# Designing a nanobody against prefoldin subunit 1 from Coccomyxa

Target sequence: MEDREKQTFVELKNKMVNQSMQLKSMQQQVAVLARQGRRSALTVEELKGFPEDAKTYRTIGKAYFLAPRNEIISGLEQSQQSMVSNINDLNAKRAAVENSLKGVESELRELLTSSPALAQQLAAQEA

Starting nanobody, numbered sequentially along the chain: QVQLAESGGGLVQAGGSLRLSCAASGRTSGILIQGWFRQAPGKERDFVAGINVFNGNTYYADSVKGRFTITRDNYKNTLYLQMDSLKPEDTAVYYCKGFLLDSDERSLPYVWGQGTLVTVSS

The two are predicted to dock like this:
Amino acid sequence: MEDREKQTFVELKNKMVNQSMQLKSMQQQVAVLARQGRRSALTVEELKGFPEDAKTYRTIGKAYFLAPRNEIISGLEQSQQSMVSNINDLNAKRAAVENSLKGVESELRELLTSSPALAQQLAAQEA
Amino acid sequence: QVQLAESGGGLVQAGGSLRLSCAASGRTSGILIQGWFRQAPGKERDFVAGINVFNGNTYYADSVKGRFTITRDNYKNTLYLQMDSLKPEDTAVYYCKGFLLDSDERSLPYVWGQGTLVTVSS
Repeated sequence: MEDREKQTFVELKNKMVNQSMQLKSMQQQVAVLARQGRRSALTVEELKGFPEDAKTYRTIGKAYFLAPRNEIISGLEQSQQSMVSNINDLNAKRAAVENSLKGVESELRELLTSSPALAQQLAAQEA
Repeated sequence: QVQLAESGGGLVQAGGSLRLSCAASGRTSGILIQGWFRQAPGKERDFVAGINVFNGNTYYADSVKGRFTITRDNYKNTLYLQMDSLKPEDTAVYYCKGFLLDSDERSLPYVWGQGTLVTVSS
């Protein structure tokens, strides 16, 4: 009985650690996309300040090609819409993982409340 | 991060009483279990008493049952150990310990205070 409750505790702790690592990864992905989106928005704003006939270049792979200003702006705006959609999807997934993590925390506290022997063992354990 | 600081140690005669305090500071909302340990000179560190912070359940080593009382003030984040009917064998450095809900570590996340000396003279 005591070993089963200890195994359940370890399983819940491992799930909590794994979900926290998943949250950190998603947070990093959102930060990268948000920075890219902000850079694209600033680039579009600068390009709109240039004359419509200004020479501008588009990257394709590692090459640069002359392209109309409006074509570059449209491409950047489409890319920005895709990044916003990806950020929204990641934020929804983050919210789901955050709710699951709160549930795991609640299960840990309930386990310690319902298992005085486990709680005493953890209190008495040095490491 | 959580820091624990013990106080209240000192010299007391056998049969006397002392009250130890352990103030917790920092991100204390993650503390699940707290306890007291003691280490006599040349001995291993021994469990004294513990408390479940959430529901208040308490646990005692057999050697201190009926003489020591562990309590916690959750508003002050302060753990107490009331030690009555002290004996010379209770002489030790007393340490406060906390078990935390911390998702950043794979190991069990314990935090220790620096200890407070209790000397019981005969």

All structures and binding effects here are computed rather than measured, however plausible they seem.

## The CDR3 loop

The first variant carries L100H in the binder's CDR3. The starting design cannot be placed reliably on the target, so L100 has no known partners. The predicted effect on binding is neutral. The placement is just as uncertain with histidine, and the starting design remains the parent sequence.

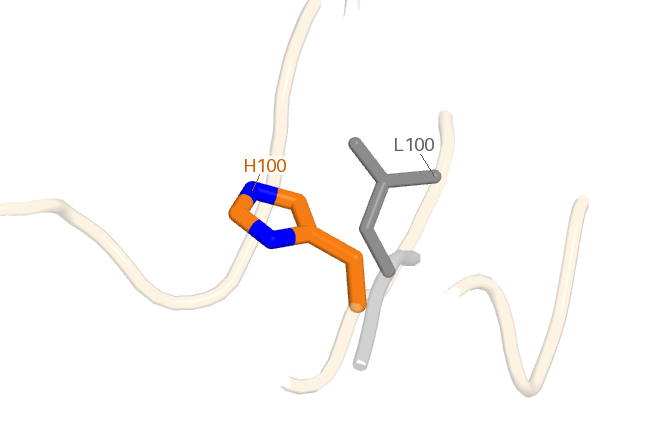
The L100H site, with no target residue near enough to draw; close-ups show the old side chain in gray, the new one in orange and target residues in blue. Each close-up shows one of several predicted models, with close polar atoms joined by dashes; the text goes by what most predictions agree on, which may be fewer bonds.

D104I replaces an acidic CDR3 residue, also without known partners, with a hydrophobic one. The modelled interface after this mutation is far more stable, and D104I enters the parent sequence. The binder now takes a defined position, yet I104 makes no consistent contact with the target. The benefit may be indirect, through a change in loop shape or the removal of a negative charge.

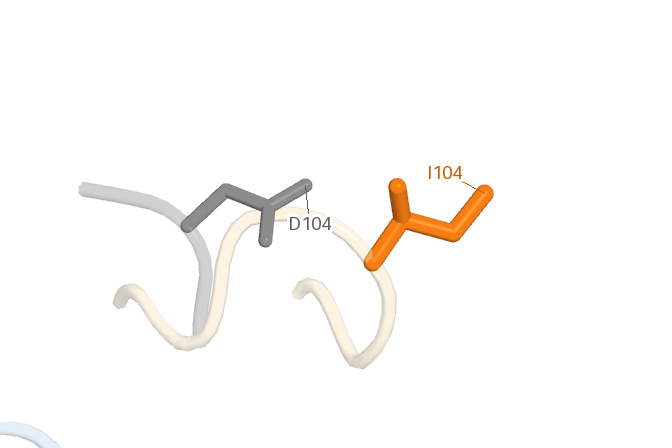
D104I, with the old binder superimposed on the new pose and no target residue within drawing range.

## The CDR1 loop

I31L changes the branching of a CDR1 side chain that has no lasting contact with the target. Predicted affinity is neither gained nor lost, and I31 stays. Leucine does not engage the target either. The backbone of binder S29 gains a hydrogen bond to target R109, while binder N52 loses its bond to the backbone of target L112 and binder F54 leaves R109. These shifts may cancel out.

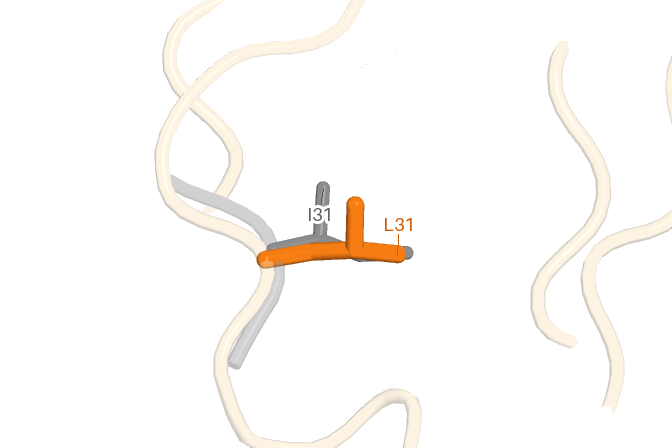
The I31L site, with no target residue close enough to show.

S29D puts a negative charge on a CDR1 residue that only grazes target R109. In this model, the binder appears no better or worse at binding, and the parent sequence is unchanged. Aspartate also just brushes R109, forming no salt bridge despite the opposite charges.

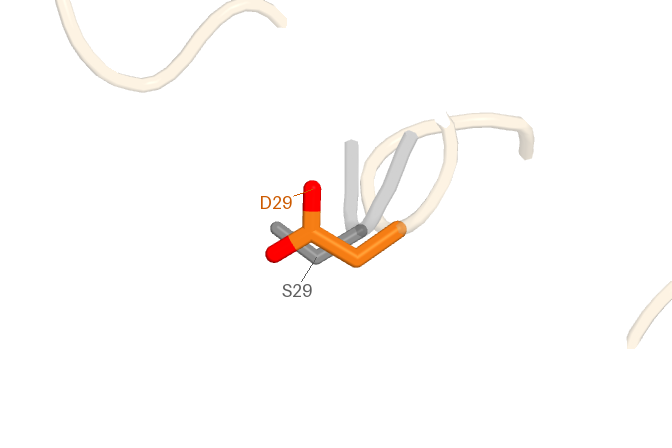
The S29D site, shown without target residues because none is near enough.

## CDR3 against target M16 and E105

L101I alters a CDR3 leucine that rests on target M16 and E105. Its computed effect is neutral, and it is not kept. Isoleucine touches the same residues, as might be expected from a side chain of equal size. Elsewhere, binder L108 meets target L108, and binder N52 loses its hydrogen bond to target L112.

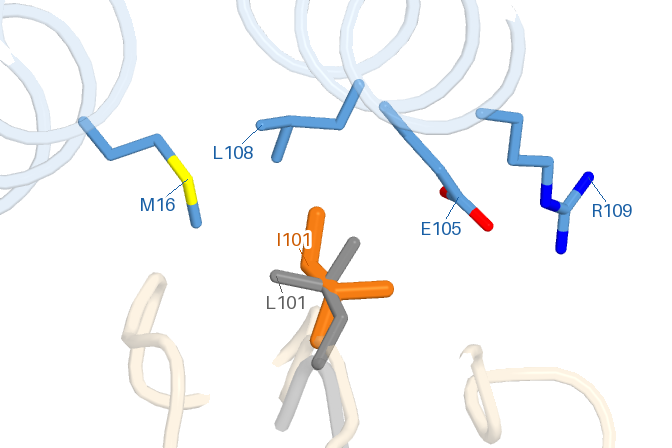
L101I beside target M16, E105, L108 and R109.

L101F puts an aromatic ring in place of the same leucine on target M16 and E105. The predicted interface is more stable, and F101 joins the parent sequence. Phenylalanine keeps both contacts and reaches target V104, while binder R106 gains contact with target L23. The larger, flat side chain probably covers this partly nonpolar patch more fully than leucine or isoleucine can.

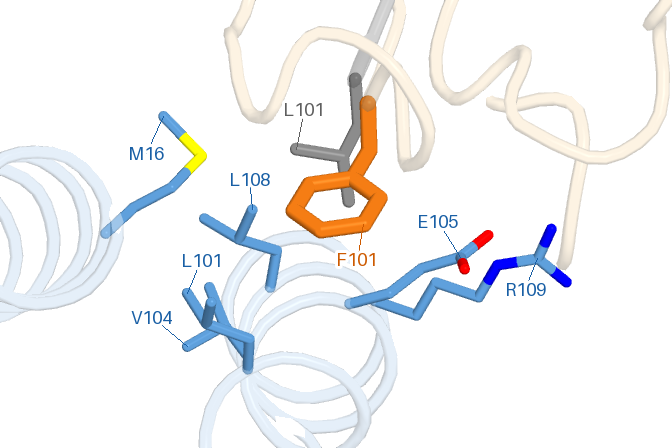
L101F among target M16, L101, V104, E105, L108 and R109.

## CDR1 beside target E105 and R109

G30R adds a long, positive side chain where the binder's glycine lightly touches target E105. Predicted affinity drops sharply, so G30 stays. Arginine makes only the same marginal contact, with no salt bridge. Farther away, binder R45 loses its salt bridge to target E126, binder K97 its hydrogen bond to the backbone of target L122, and binder R106 its contact with target S20. Such scattered losses suggest that the whole binder shifts, perhaps because the loop needs glycine's small size or flexibility.

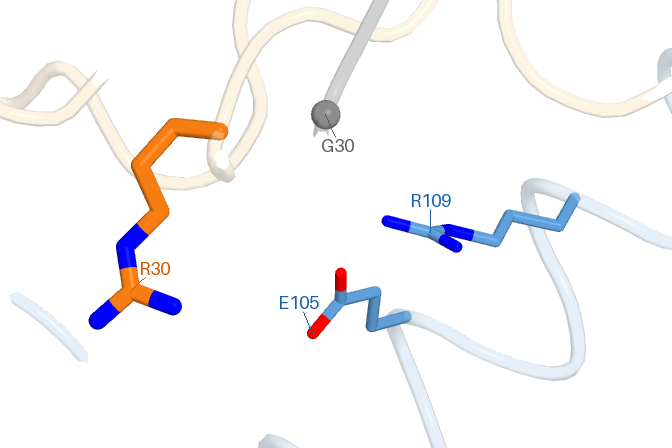
G30R near target E105 and R109.

S29Y places a bulky ring on the binder residue whose backbone now hydrogen-bonds to target R109. The modelled binder appears worse at binding, and the mutation is dropped. The hydrogen bond survives, so the contacts do not explain the loss.

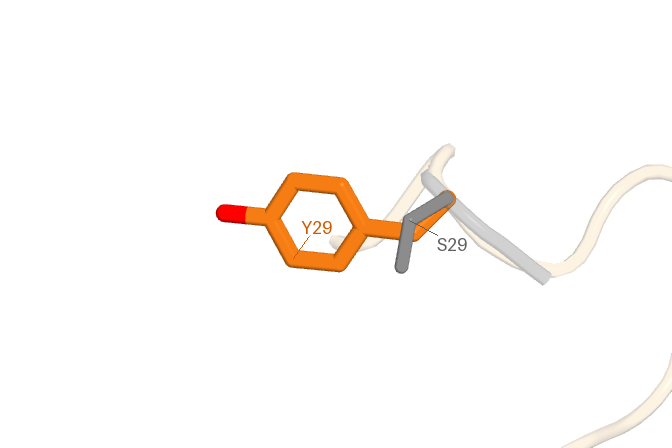
The S29Y site, with no target residue in drawing range.

## CDR2 and the neighboring loops

One variant combines N52S and Y59K in CDR2 with F101W and R106K in CDR3. In the parent sequence, N52 skims target L112 and T113, and Y59 lies on target A119 and Q120. Binder F101 covers target M16, V104 and E105, and binder R106 leans on target S20, L23 and L101. The predicted effect is strongly unfavorable, and none of the four is kept. The binder can no longer be placed reliably. Disturbing several contact sites at once may be too much, but no single mutation can be blamed.

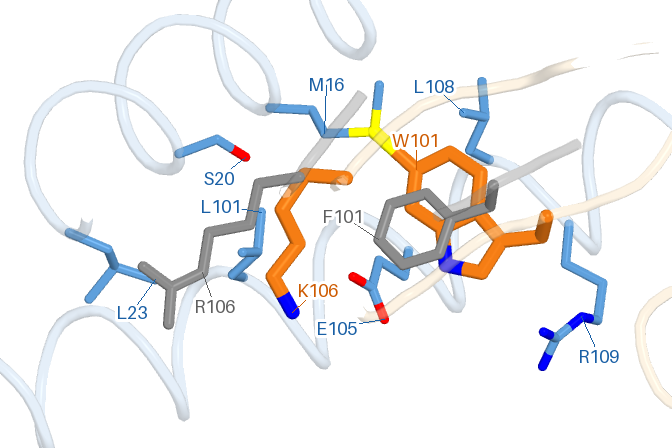
F101W and R106K with target M16, S20, L23, L101, E105, L108 and R109.

S29D returns, paired with F54L in CDR2. The backbone of binder S29 bonds to target R109, and binder F54 sits against that same arginine. The computed interface is more stable, and both mutations enter the parent sequence. D29 keeps the backbone bond, and L54 touches target L112 as well as R109. Binder N55 trades its packing on target T113 for a hydrogen bond to that residue's backbone, while binder I33 leaves L112.

Leucine may fit between R109 and L112 better than a rigid ring. However, F54L is not tested alone, and S29D's neutral result comes from an earlier parent sequence, so the gain belongs to the pair.

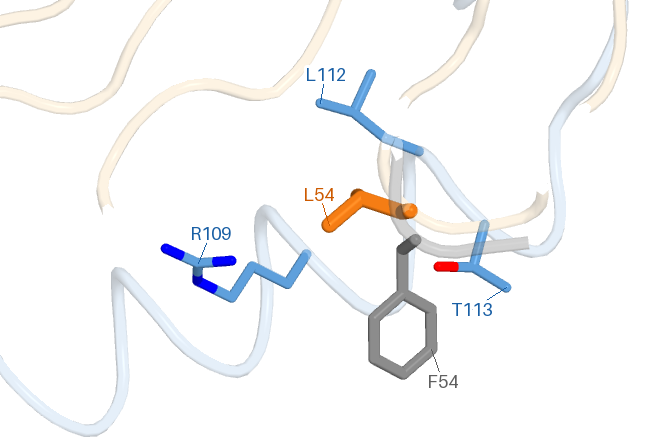
F54L against target R109, L112 and T113.

## CDR3 near target S20 and F9

E105T removes a charge from a binder residue that only brushes target S20. Predicted affinity is essentially unchanged, and the parent sequence stands. Threonine has no consistent target contact, although binder L32 gains one with target L108. The glutamate seems to contribute little.

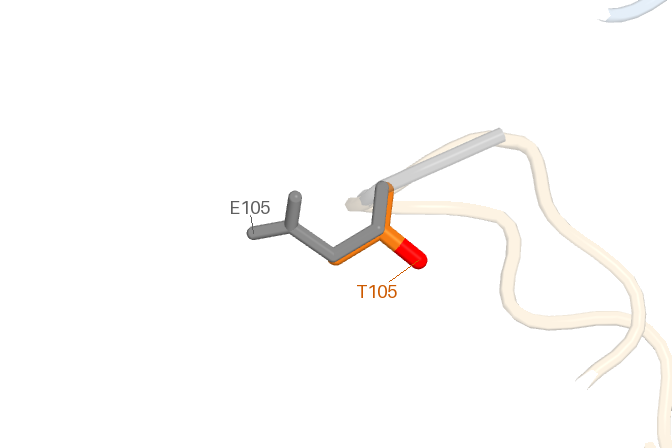
The binder's E105T site, with no target residue near enough to draw.

S103D adds a charge at a CDR3 position with no regular target partner. In this model, binding appears neither better nor worse, and the mutation is set aside. Aspartate finds no partner either, which probably explains the tolerance.

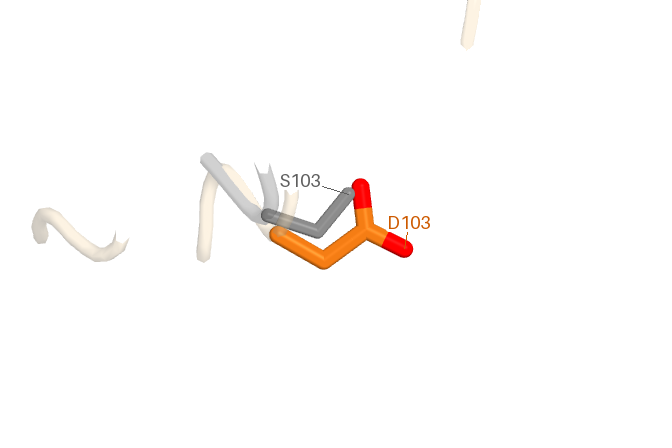
The S103D site, where no target residue lies close enough to show.

E105T is next combined with P109A. Binder E105 grazes target S20, while binder P109 makes no sustained contact. The predicted effect is neutral, and the pair is not adopted. T105 grazes S20 too, A109 stays out of contact, and binder R106 exchanges packing on S20 for a hydrogen bond through its own backbone. Proline's rigidity seems dispensable here.

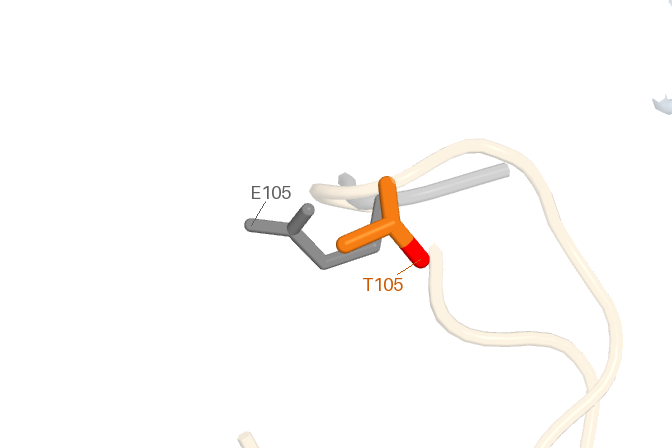
E105T in the variant with P109A, with no target residue within drawing range.

D29R and F99R introduce two positive charges. Binder D29 holds the backbone bond to target R109, and binder F99 nestles against target F9 and L122. The modelled interface is less stable, and both mutations are rejected. R29 keeps the backbone bond, but R99 loses the hydrophobic contacts and sits near the like charge of target K13. Binder K97 also loses its hydrogen bonds to the backbone of target L122 and A123. Repulsion and lost packing are plausible causes, though the two mutations are not separated.

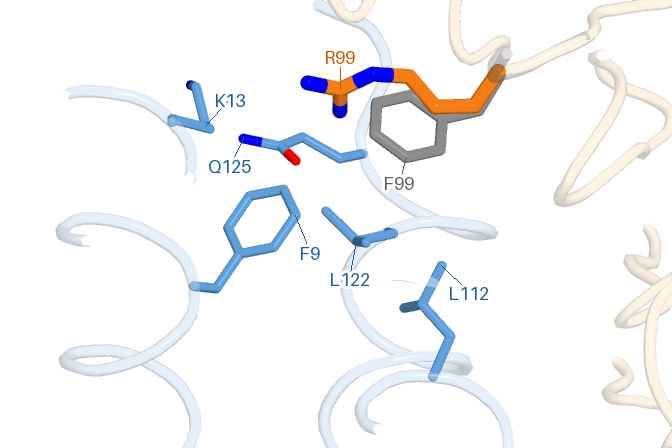
F99R among target F9, K13, L112, L122 and Q125.

S103D, E105T, S107Q and P109A are combined in CDR3. Binder S103 and P109 have no steady partners, binder E105 skims target S20, and binder S107 just reaches target M16. Predicted affinity rises, and all four are carried forward.

Q107 lies against target V17 and hydrogen-bonds to target S20, while D103, T105 and A109 remain peripheral. Binder R106 gains a salt bridge to target E105, binder F101 reaches target R109, and binder Y59 reaches target A123. Packing is lost between R106 and S20, and between the two chains' L108 residues. Glutamine's longer reach is an attractive explanation, since the other three mutations are neutral in smaller variants. Still, S107Q is never tested alone and may depend on them.

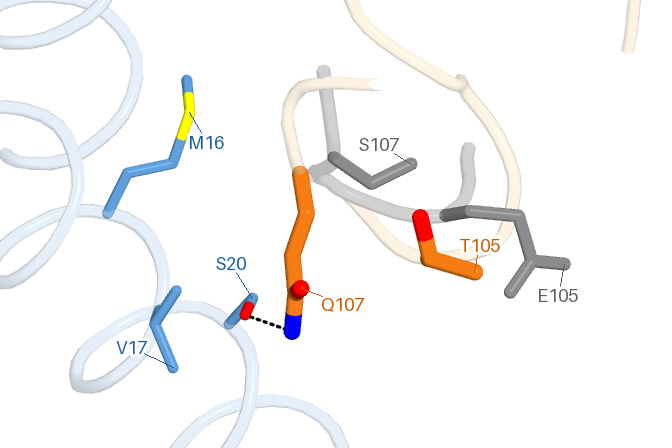
S107Q and E105T beside target M16, V17 and S20.

## What the target wants from a binder

That variant is the best overall, with a confidently modelled interface and far better predicted binding than the start. It carries S29D, F54L, L101F, S103D, D104I, E105T, S107Q and P109A.

Final sequence: QVQLAESGGGLVQAGGSLRLSCAASGRTDGILIQGWFRQAPGKERDFVAGINVLNGNTYYADSVKGRFTITRDNYKNTLYLQMDSLKPEDTAVYYCKGFLFDDITRQLAYVWGQGTLVTVSS

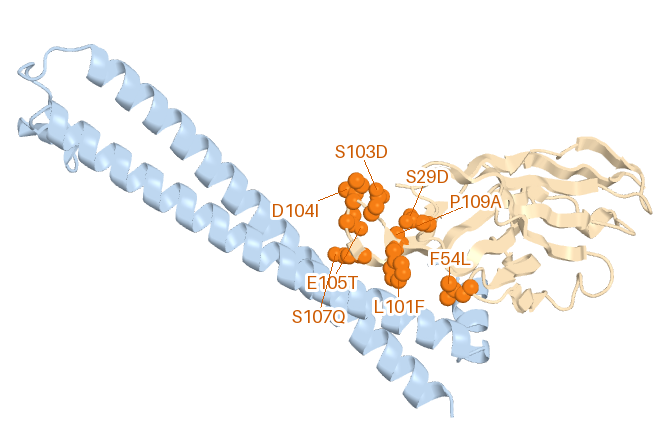
The final complex, with the target in pale blue, the binder in pale orange and side chains that differ from the start as orange spheres.

The predictions favor hydrophobic CDR3 side chains against the target's helices. Binder F101 covers target M16, E105, L108 and R109, binder F99 meets target F9 and L122, and binder L108 lies on target F9 and K13. Long polar residues complement them: binder R106 forms salt bridges with target E98 and E105, and binder Q107 bonds to target S20. Isoleucine is strongly favored over aspartate at binder position 104, despite making no steady contact.

Around target L112, the model places the binder's nonpolar L32 and L54, with N52 and N55 bonding to the target backbone. Target residues A119 to A127 are held by binder I33, Y59 and Y110 and framework residues F37, F47 and W112. There, binder K97 supplies hydrogen bonds to the backbone and binder R45 pairs with target E126. Most of these positions are not varied individually, so their roles are inferred from the structure.

The predictions disfavor arginine at binder position 30, tyrosine at 29, the arginine pair at 29 and 99, and the combined replacement of N52, Y59, F101 and R106. Binder positions 31, 103, 105 and 109 appear to tolerate the substitutions tried.